# Mutations in an antibody Fv modelled against V/A-type ATPase subunit F

The starting design was an antibody Fv modelled against a helical stretch of the V/A-type H+-transporting ATPase subunit F from Saccharopolyspora. All structures and binding effects described here came from computation, not from experiment.

Target sequence: MGTVVAIGEWARVQGWGLVGVEIRGGEDAAAVQLSWDSLGDDVSVVILTPAAAEALDHRLDGSALPLVAVMPP

Starting design: VH: QVQLVQSGAEVKKPGSSVKVSCKASGGSSSFELLSWVRQAPGQGLEWMGGILLSFGTANYAQKFQGRVTITADESTSTAYMELSSLRSEDTAVYYCARIDYYDSPEKDSLHFALGIWGQGTTVTVSS VL: QSALTQPASVSASPGQSITISCTGTSSDIGRFTDVSWYQQHPGKAPKLLIFDVSKRASGVSHRFSGSKSGNTASLTISGLQAEDEADYYCASITDSYRFVFGTGTKVTVL

Co-folded model of the target and the binder:
Amino acid sequence: MGTVVAIGEWARVQGWGLVGVEIRGGEDAAAVQLSWDSLGDDVSVVILTPAAAEALDHRLDGSALPLVAVMPP
Amino acid sequence: QVQLVQSGAEVKKPGSSVKVSCKASGGSSSFELLSWVRQAPGQGLEWMGGILLSFGTANYAQKFQGRVTITADESTSTAYMELSSLRSEDTAVYYCARIDYYDSPEKDSLHFALGIWGQGTTVTVSS
Amino acid sequence: QSALTQPASVSASPGQSITISCTGTSSDIGRFTDVSWYQQHPGKAPKLLIFDVSKRASGVSHRFSGSKSGNTASLTISGLQAEDEADYYCASITDSYRFVFGTGTKVTVL
Repeated sequence: MGTVVAIGEWARVQGWGLVGVEIRGGEDAAAVQLSWDSLGDDVSVVILTPAAAEALDHRLDGSALPLVAVMPP
Repeated sequence: QVQLVQSGAEVKKPGSSVKVSCKASGGSSSFELLSWVRQAPGQGLEWMGGILLSFGTANYAQKFQGRVTITADESTSTAYMELSSLRSEDTAVYYCARIDYYDSPEKDSLHFALGIWGQGTTVTVSS
Repeated sequence: QSALTQPASVSASPGQSITISCTGTSSDIGRFTDVSWYQQHPGKAPKLLIFDVSKRASGVSHRFSGSKSGNTASLTISGLQAEDEADYYCASITDSYRFVFGTGTKVTVL
């Protein structure tokens, strides 16, 4: 079982904590990029807000782990 | 249209364990977030924990940490709650509930609530 | 993970309005807008009425409204009807990512 992390605006991601997802806030692109860059090797899945996904655009290219899921707008 | 169907009533002795199931059916079967809530006779609702079905990650209320385990089988859309070291005060109706999230565009935020509930499973702990 | 505080009971006659308070702390109701309200008739599972402090769930009567000020959320039932006789619970998310219910309020229609 790997760790699941959510990155994005606190007001959109904090509720994922109810189901054991690790919450990383990201109110702007720089904060999102920092949260992404600090992910450990134990992270298997990342859930992103649409804004967080846009902020990471090129970092998400390719088939590299972790698996990424983007929340609906 | 989504329905949560729970396993049947249980009678247990103190010190034993109980495992209650909650199966989602109907509509889009890709529900992802499920919670367990209990209610002792004549008492209020107590949140026990929640699970992300597809990945099996779970969180627990502090009161139940160490005695409750919430698991899932995504292939059957079923969640399980197991409570160990049962005592008479664990006699209660146990509900599963889907955690739904709701968009609030005016606040640019998402909000979570327990939108769909199972029928409840009565667990009785007696000598 | 202390329960949110609600009055034990509230009663009124048909057609009147009642308000149920739900008091928490700056770590839950005072911090988050994830406040929800649930109705439970005897022998039945709870039903979601209100989410996001004030928004009605699908199919819920406009007689139900919600608000919040500081650490206290409120549910108002206007035009009270016999079928409103039930138990009512508030709930909130906490800053430790847990869900917490209020102590519950029995509404009696006289």

Residues are numbered sequentially along each chain, not by an antibody scheme. The interface centred on target residues Trp10 to Val19. Heavy-chain CDR-H2 hydrogen-bonded to the backbone of target Gly17 and Val19, while CDR-H3 lay against target Ala11, Arg12, Gly15 and Leu18. Heavy-chain Leu33 met target Trp16 and Val19, and the light chain covered target Trp10, Gln14, Gly17, Leu18 and Ile23.

Each mutant was built from and compared with the reference, the best design up to that point, which was initially the starting design.

## 1. Heavy-chain L110Q/light-chain Y97T

Heavy-chain Leu110 rested on target Arg12 and shared a backbone hydrogen bond with Ala11. Light-chain Tyr97 lay across target Trp10, Gln14, Gly17 and Ile23. The predicted outcome was a loss of affinity.

Gln110 only grazed the target, Thr97 retained just the Gly17 contact, and heavy-chain Ser109 lost its contact with target Ala11. Reduced packing probably explained the loss, though either mutation could have been responsible.

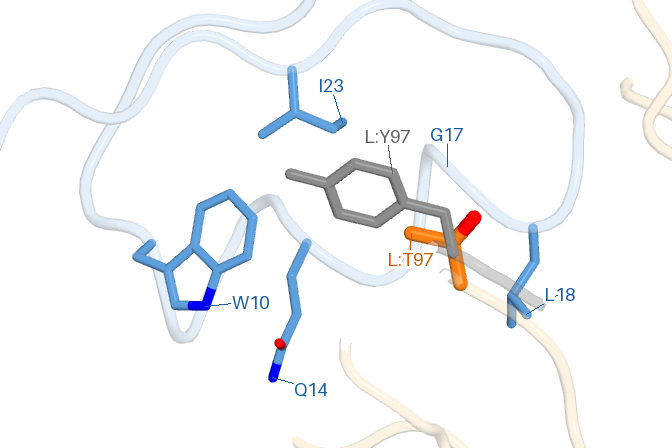
Light-chain Y97T is shown with the old side chain in gray, the new one in orange, and target Trp10, Gln14, Gly17, Leu18 and Ile23 in blue. Each close-up shows one of several predicted models, with close polar atoms joined by dashes; a bond that most other predictions lack is treated as absent in the text.

## 2. Heavy-chain G50L/S109M

Gly50 in CDR-H2 lay just within reach of target Leu18 and Val19, and Ser109 in CDR-H3 touched target Ala11. The modelled complex was likely far looser than that of the reference.

The mutant could not be placed reliably on the target. Leucine may have crowded a space that glycine left open, but its effect was not separated from that of the methionine.

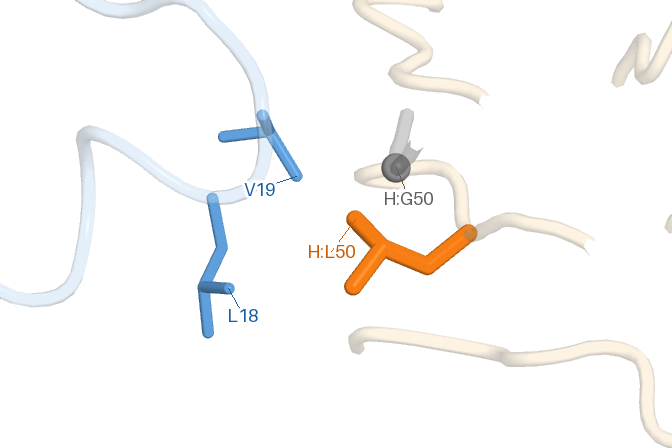
Heavy-chain G50L is shown beside target Leu18 and Val19.

## 3. Heavy-chain A58Y

Ala58 in CDR-H2 formed a backbone-to-backbone hydrogen bond with target Val19. Given A58Y, binding was expected to be essentially unaltered.

Tyr58 kept that bond, and heavy-chain Thr57 gained contact with target Gly20. The position appeared to work through its main chain, leaving the added ring little to contribute.

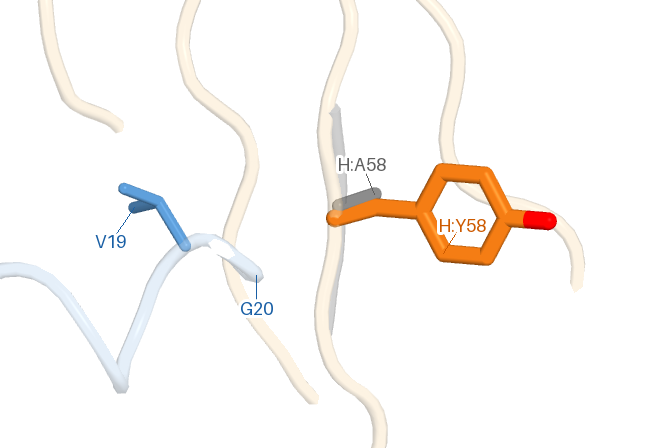
Heavy-chain A58Y is shown beside target Val19 and Gly20.

## 4. Heavy-chain D103Y

Asp103 in CDR-H3 formed a salt bridge with target Arg12. Swapped into the reference, D103Y did not appreciably alter predicted binding.

Tyr103 lay against Arg12, and contacts appeared between heavy-chain Thr57 and target Gly20 and between light-chain Arg31 and target Trp10. Aromatic rings can pair well with arginine, so packing may have offset the lost charge pair.

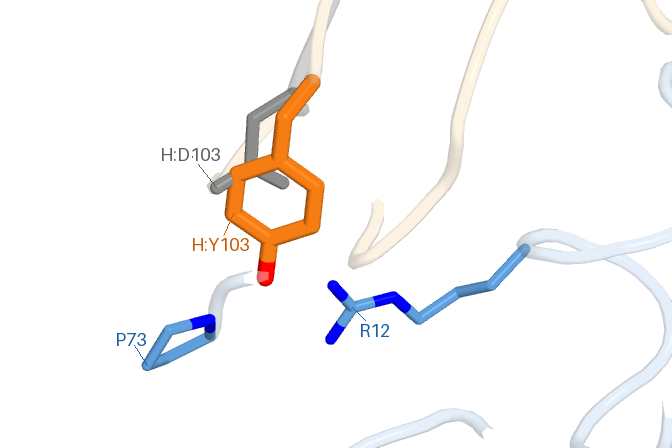
Heavy-chain D103Y is shown with target Arg12 and Pro73.

## 5. Heavy-chain N59Y/F112S

Asn59 hydrogen-bonded to the backbone of target Gly17 and touched Val19, while Phe112 in CDR-H3 covered target Gly15. The prediction for this pair was a large loss of affinity.

No dependable bound arrangement emerged. Tyrosine may have been too large to reproduce the asparagine's hydrogen bond, and serine too small to cover the helix at Gly15. Neither effect was isolated.

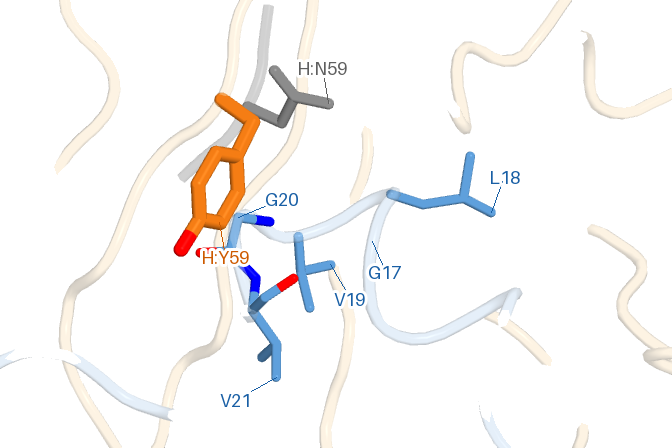
Heavy-chain N59Y is overlaid on the reference pose with target Gly17 through Val21.

## 6. Heavy-chain G50W

Gly50, which made only marginal contact with target Leu18 and Val19, was mutated alone. The complex bearing G50W was predicted to be far looser than that of the reference.

The model found no trustworthy placement, and here a single mutation sufficed. Together with mutant 2, this suggested that the target helix approached too closely to admit a bulky side chain at heavy-chain position 50.

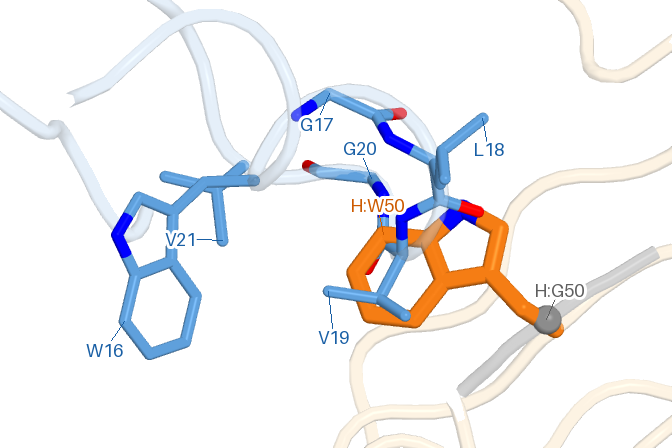
Heavy-chain G50W is overlaid on the reference pose with target Trp16 through Val21.

## 7. Light-chain D34N/F99W

Asp34 brushed target Gln14, and Phe99 in CDR-L3 sat against target Leu18. With both mutations, the model expected about the same binding.

Trp99 still met Leu18, whereas Asn34 had no persistent contact. Heavy-chain Thr57 also reached target Gly20, and light-chain Phe32 reached target Trp10. Either aromatic side chain seemed able to cover the leucine, and the aspartate's charge appeared dispensable.

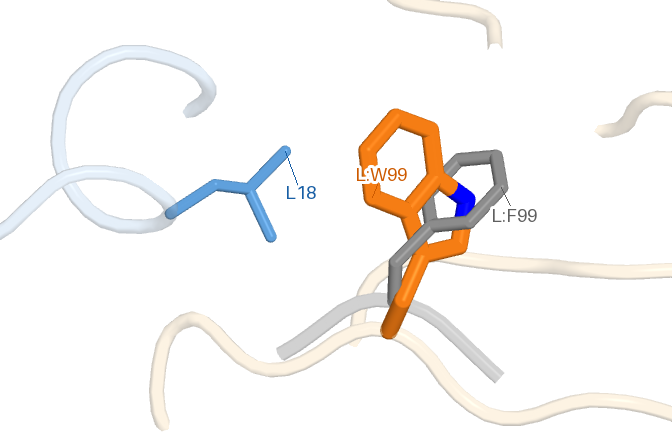
Light-chain F99W is shown beside target Leu18.

## 8. Heavy-chain T57S/F112W

Thr57 touched target Val4 and hydrogen-bonded to the backbone of Val19, and Phe112 lay over target Gly15. Introduced into the reference, the pair boosted predicted binding, and this mutant became the new reference.

Ser57 bonded to the backbones of both target Val19 and Gly20, while Trp112 extended across target Gly15 to Trp16. Heavy-chain Asp108 also no longer sat close to the like-charged target Glu9. The added hydrogen bond and the broader ring were both plausible contributors, but the mutant did not distinguish them.

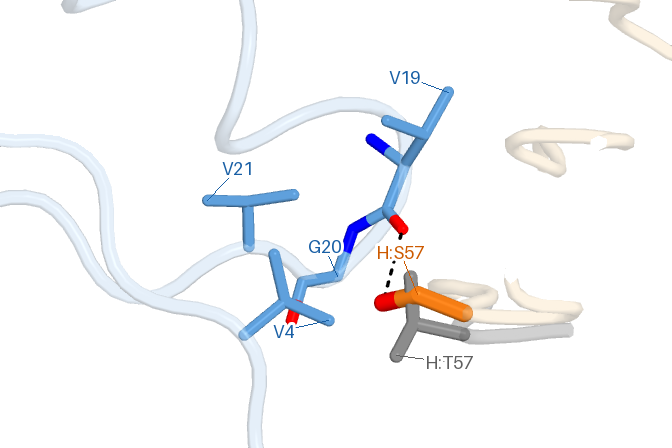
Heavy-chain T57S is shown with target Val4, Val19, Gly20 and Val21.

## 9. Heavy-chain L33Y/light-chain I93T

Heavy-chain Leu33 nestled against target Trp16 and Val19, and light-chain Ile93 against target Leu18. The predicted outcome was a large drop in affinity.

The bound position was too uncertain to assign contacts. Both mutations brought hydroxyl groups to a hydrophobic patch, one adding bulk and the other removing it, and either may have spoiled the fit.

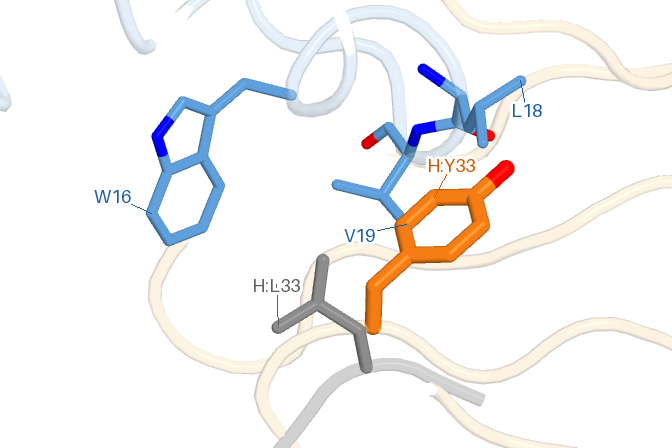
Heavy-chain L33Y is overlaid on the reference pose with target Trp16, Leu18 and Val19.

## 10. Heavy-chain F55L/light-chain F32Y

In the reference, heavy-chain Phe55 contacted target Val45, and light-chain Phe32 contacted target Gln14. The mutant complex was predicted to be about as tight as that of the reference.

Leu55 met target Met1, Val4 and Val45, and Tyr32 shifted to target Trp10 and Ala11. An aliphatic side chain apparently served as well as phenylalanine against these strand valines, although opposing effects of the two mutations could not be excluded.

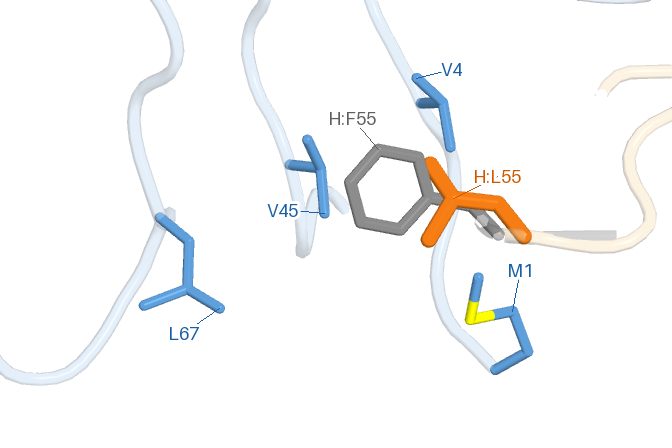
Heavy-chain F55L is shown with target Met1, Val4, Val45 and Leu67.

## 11. Heavy-chain L52M/light-chain F32L

Heavy-chain Leu52 lay against target Trp16 and Val19, and light-chain Phe32 against target Gln14. Given these mutations, expected binding was essentially unchanged.

Met52 kept the leucine's partners and added target Val4 and Ile47, while Leu32 made no lasting contact. A gain from the flexible methionine may have balanced a light-chain loss, or both changes may have mattered little.

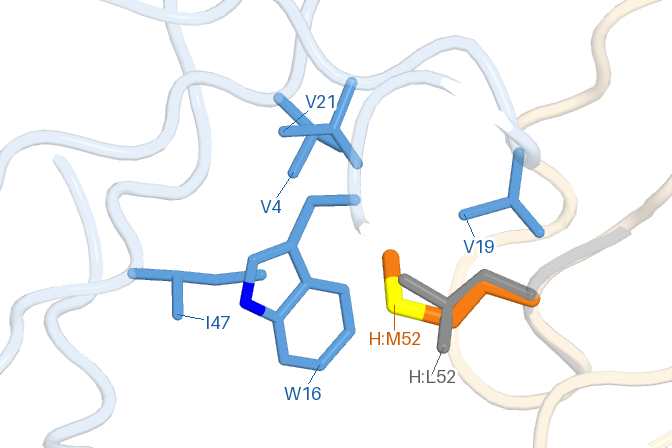
Heavy-chain L52M is shown with target Val4, Trp16, Val19, Val21 and Ile47.

## 12. Heavy-chain L33V/S57D

Leu33 contacted target Trp16 and Val19, and Ser57 hydrogen-bonded to the target backbone at Val19 and Gly20. Placed in the reference, the pair severely impaired modelled binding.

Val33 retained both partners, but Asp57 lost the hydrogen bonds and merely skimmed the target. Heavy-chain Ile99 and Leu110 lost their packing with target Leu18 and Arg12, respectively, although heavy-chain Phe31 gained target Val70, Met71 and Pro72. Unlike serine and threonine, a charged aspartate has no hydroxyl to donate a hydrogen bond, and it probably suited these nonpolar surroundings poorly. The shorter valine may also have contributed.

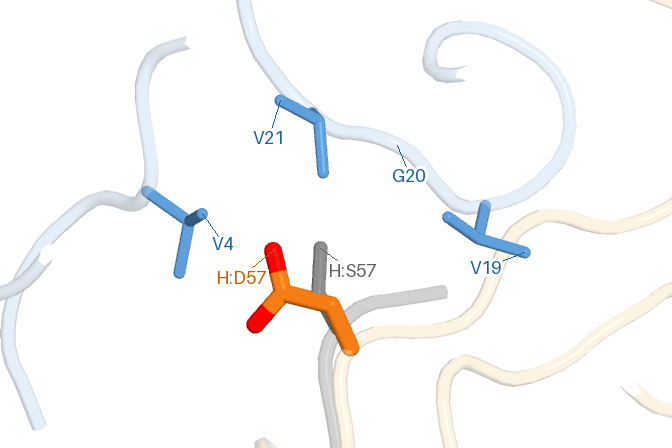
Heavy-chain S57D is shown with target Val4, Val19, Gly20 and Val21.

## 13. Heavy-chain F55W/light-chain Y97W

Heavy-chain Phe55 touched target Val45, and light-chain Tyr97 spanned target Trp10, Gln14, Gly17 and Ile23. The computed outcome was a loss of affinity.

Trp55 reached target Met1, Val45, Ile47 and Ala69, and Trp97 kept all the tyrosine's partners. The contacts therefore did not explain the loss, though one of the larger rings may have fitted with some strain.

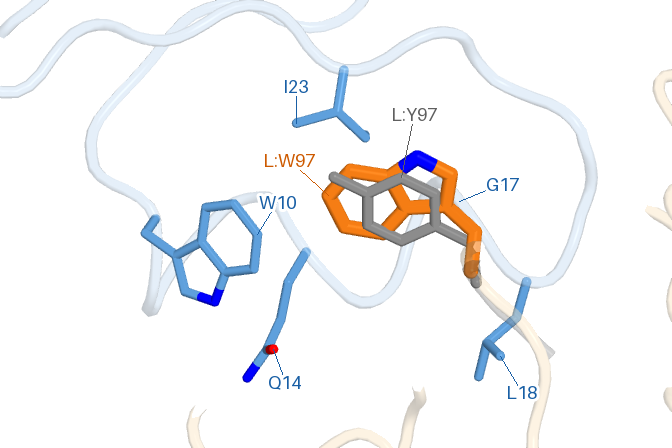
Light-chain Y97W is shown with target Trp10, Gln14, Gly17, Leu18 and Ile23.

## 14. Heavy-chain S30I

Ser30 in CDR-H1 had no consistent contact with the target. The complex bearing S30I was predicted to be tighter, and the mutation joined T57S/F112W in the new reference.

Ile30 only grazed target Ala69, which hardly accounted for the gain. The branched, hydrophobic side chain may have acted indirectly by changing how the loop settled against the target.

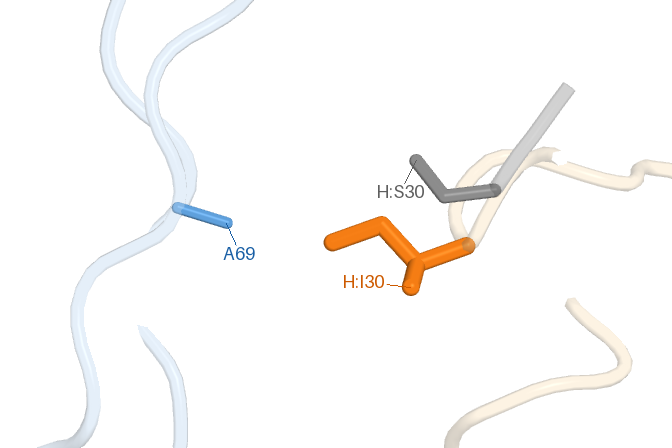
Heavy-chain S30I is shown beside target Ala69.

## 15. Light-chain R31G/R98A

Arg31 lay against target Trp10, and Arg98 made glancing contact with target Leu18. Given R31G/R98A, the model expected roughly unaltered binding.

Gly31 lost the contact, Ala98 remained marginal, and heavy-chain Asn59 gained contact with target Gly20. Neither arginine side chain appeared essential, and the reference was retained.

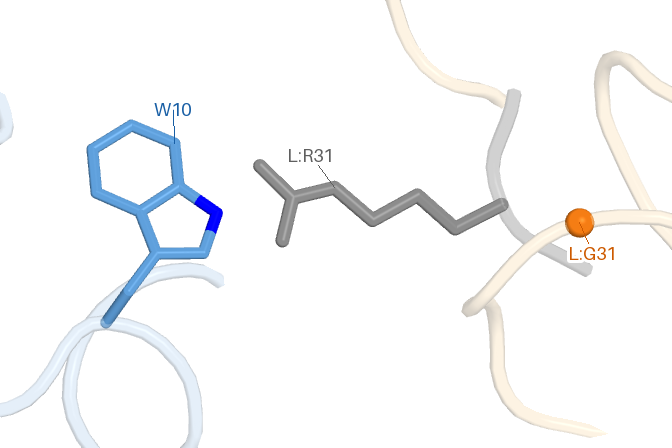
Light-chain R31G is shown beside target Trp10.

## 16. Heavy-chain W112F/light-chain R98S

Heavy-chain Trp112 covered target Gly15 and Trp16, while light-chain Arg98 brushed target Leu18. Swapped into the reference, the pair impaired predicted binding.

Phe112 reached only Gly15, and Ser98 stayed peripheral. Because removing Arg98 had been tolerated in mutant 15, the lost Trp16 contact was the likelier cause. This agreed with mutant 8, although heavy-chain position 112 was never changed alone.

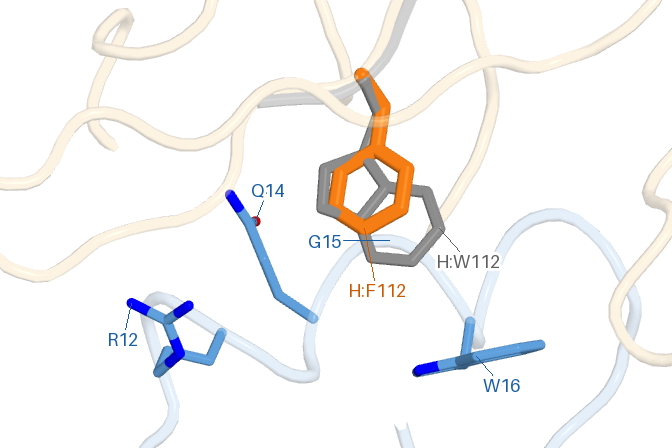
Heavy-chain W112F is shown with target Arg12, Gln14, Gly15 and Trp16.

## The resulting design and the target's preferences

The best design was mutant 14, which carried heavy-chain S30I/T57S/F112W and was predicted to bind better than the starting design.

Final design: VH: QVQLVQSGAEVKKPGSSVKVSCKASGGSSIFELLSWVRQAPGQGLEWMGGILLSFGSANYAQKFQGRVTITADESTSTAYMELSSLRSEDTAVYYCARIDYYDSPEKDSLHWALGIWGQGTTVTVSS VL: QSALTQPASVSASPGQSITISCTGTSSDIGRFTDVSWYQQHPGKAPKLLIFDVSKRASGVSHRFSGSKSGNTASLTISGLQAEDEADYYCASITDSYRFVFGTGTKVTVL

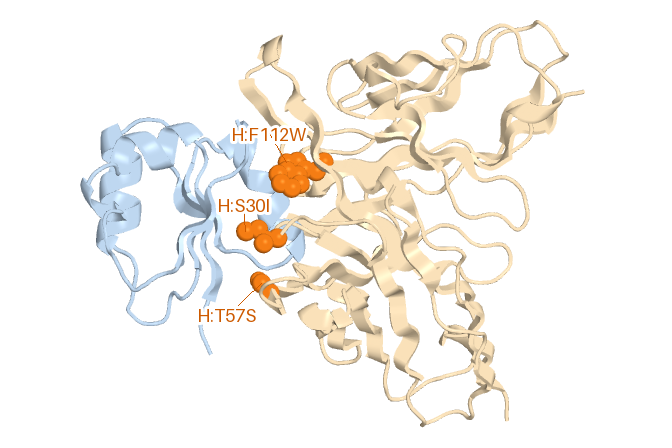
The whole final complex is shown with the target in pale blue, the binder in pale orange, and the heavy-chain S30I/T57S/F112W side chains as orange spheres.

The final interface was modelled with confidence. Heavy-chain Phe31, absent from the starting interface, lay against target Trp16, Ile47 and Ala69 through Pro72. Heavy-chain Asp108 was again near target Glu9, so their separation in mutant 8 was not a lasting feature.

The predictions favored a close hydrophobic fit around target Gly15 to Val19. Heavy-chain Phe31, Leu33, Leu52 and Trp112 surrounded target Trp16, with tryptophan apparently preferred to phenylalanine at 112. Heavy-chain Trp47 and Ile99 and light-chain Ile93 and Phe99 enclosed target Leu18. The target backbone was held by a small hydroxyl side chain at heavy-chain 57, the main chain at 58 and asparagine at 59. Isoleucine was favored over serine at heavy-chain 30 for unclear reasons, whereas the changes tried at heavy-chain 52, 58 and 103 and light-chain 31, 32, 34 and 99 made little difference.

The predictions argued most directly against bulk at heavy-chain Gly50. On the evidence of paired mutations, they also disfavored a negative charge at heavy-chain 57, a small polar residue at heavy-chain 112, and replacement of heavy-chain Leu33, Asn59 or Leu110 or light-chain Ile93 or Tyr97. Overall, they favored side chains sized to the helix and intact backbone hydrogen bonds over simply touching more of the target.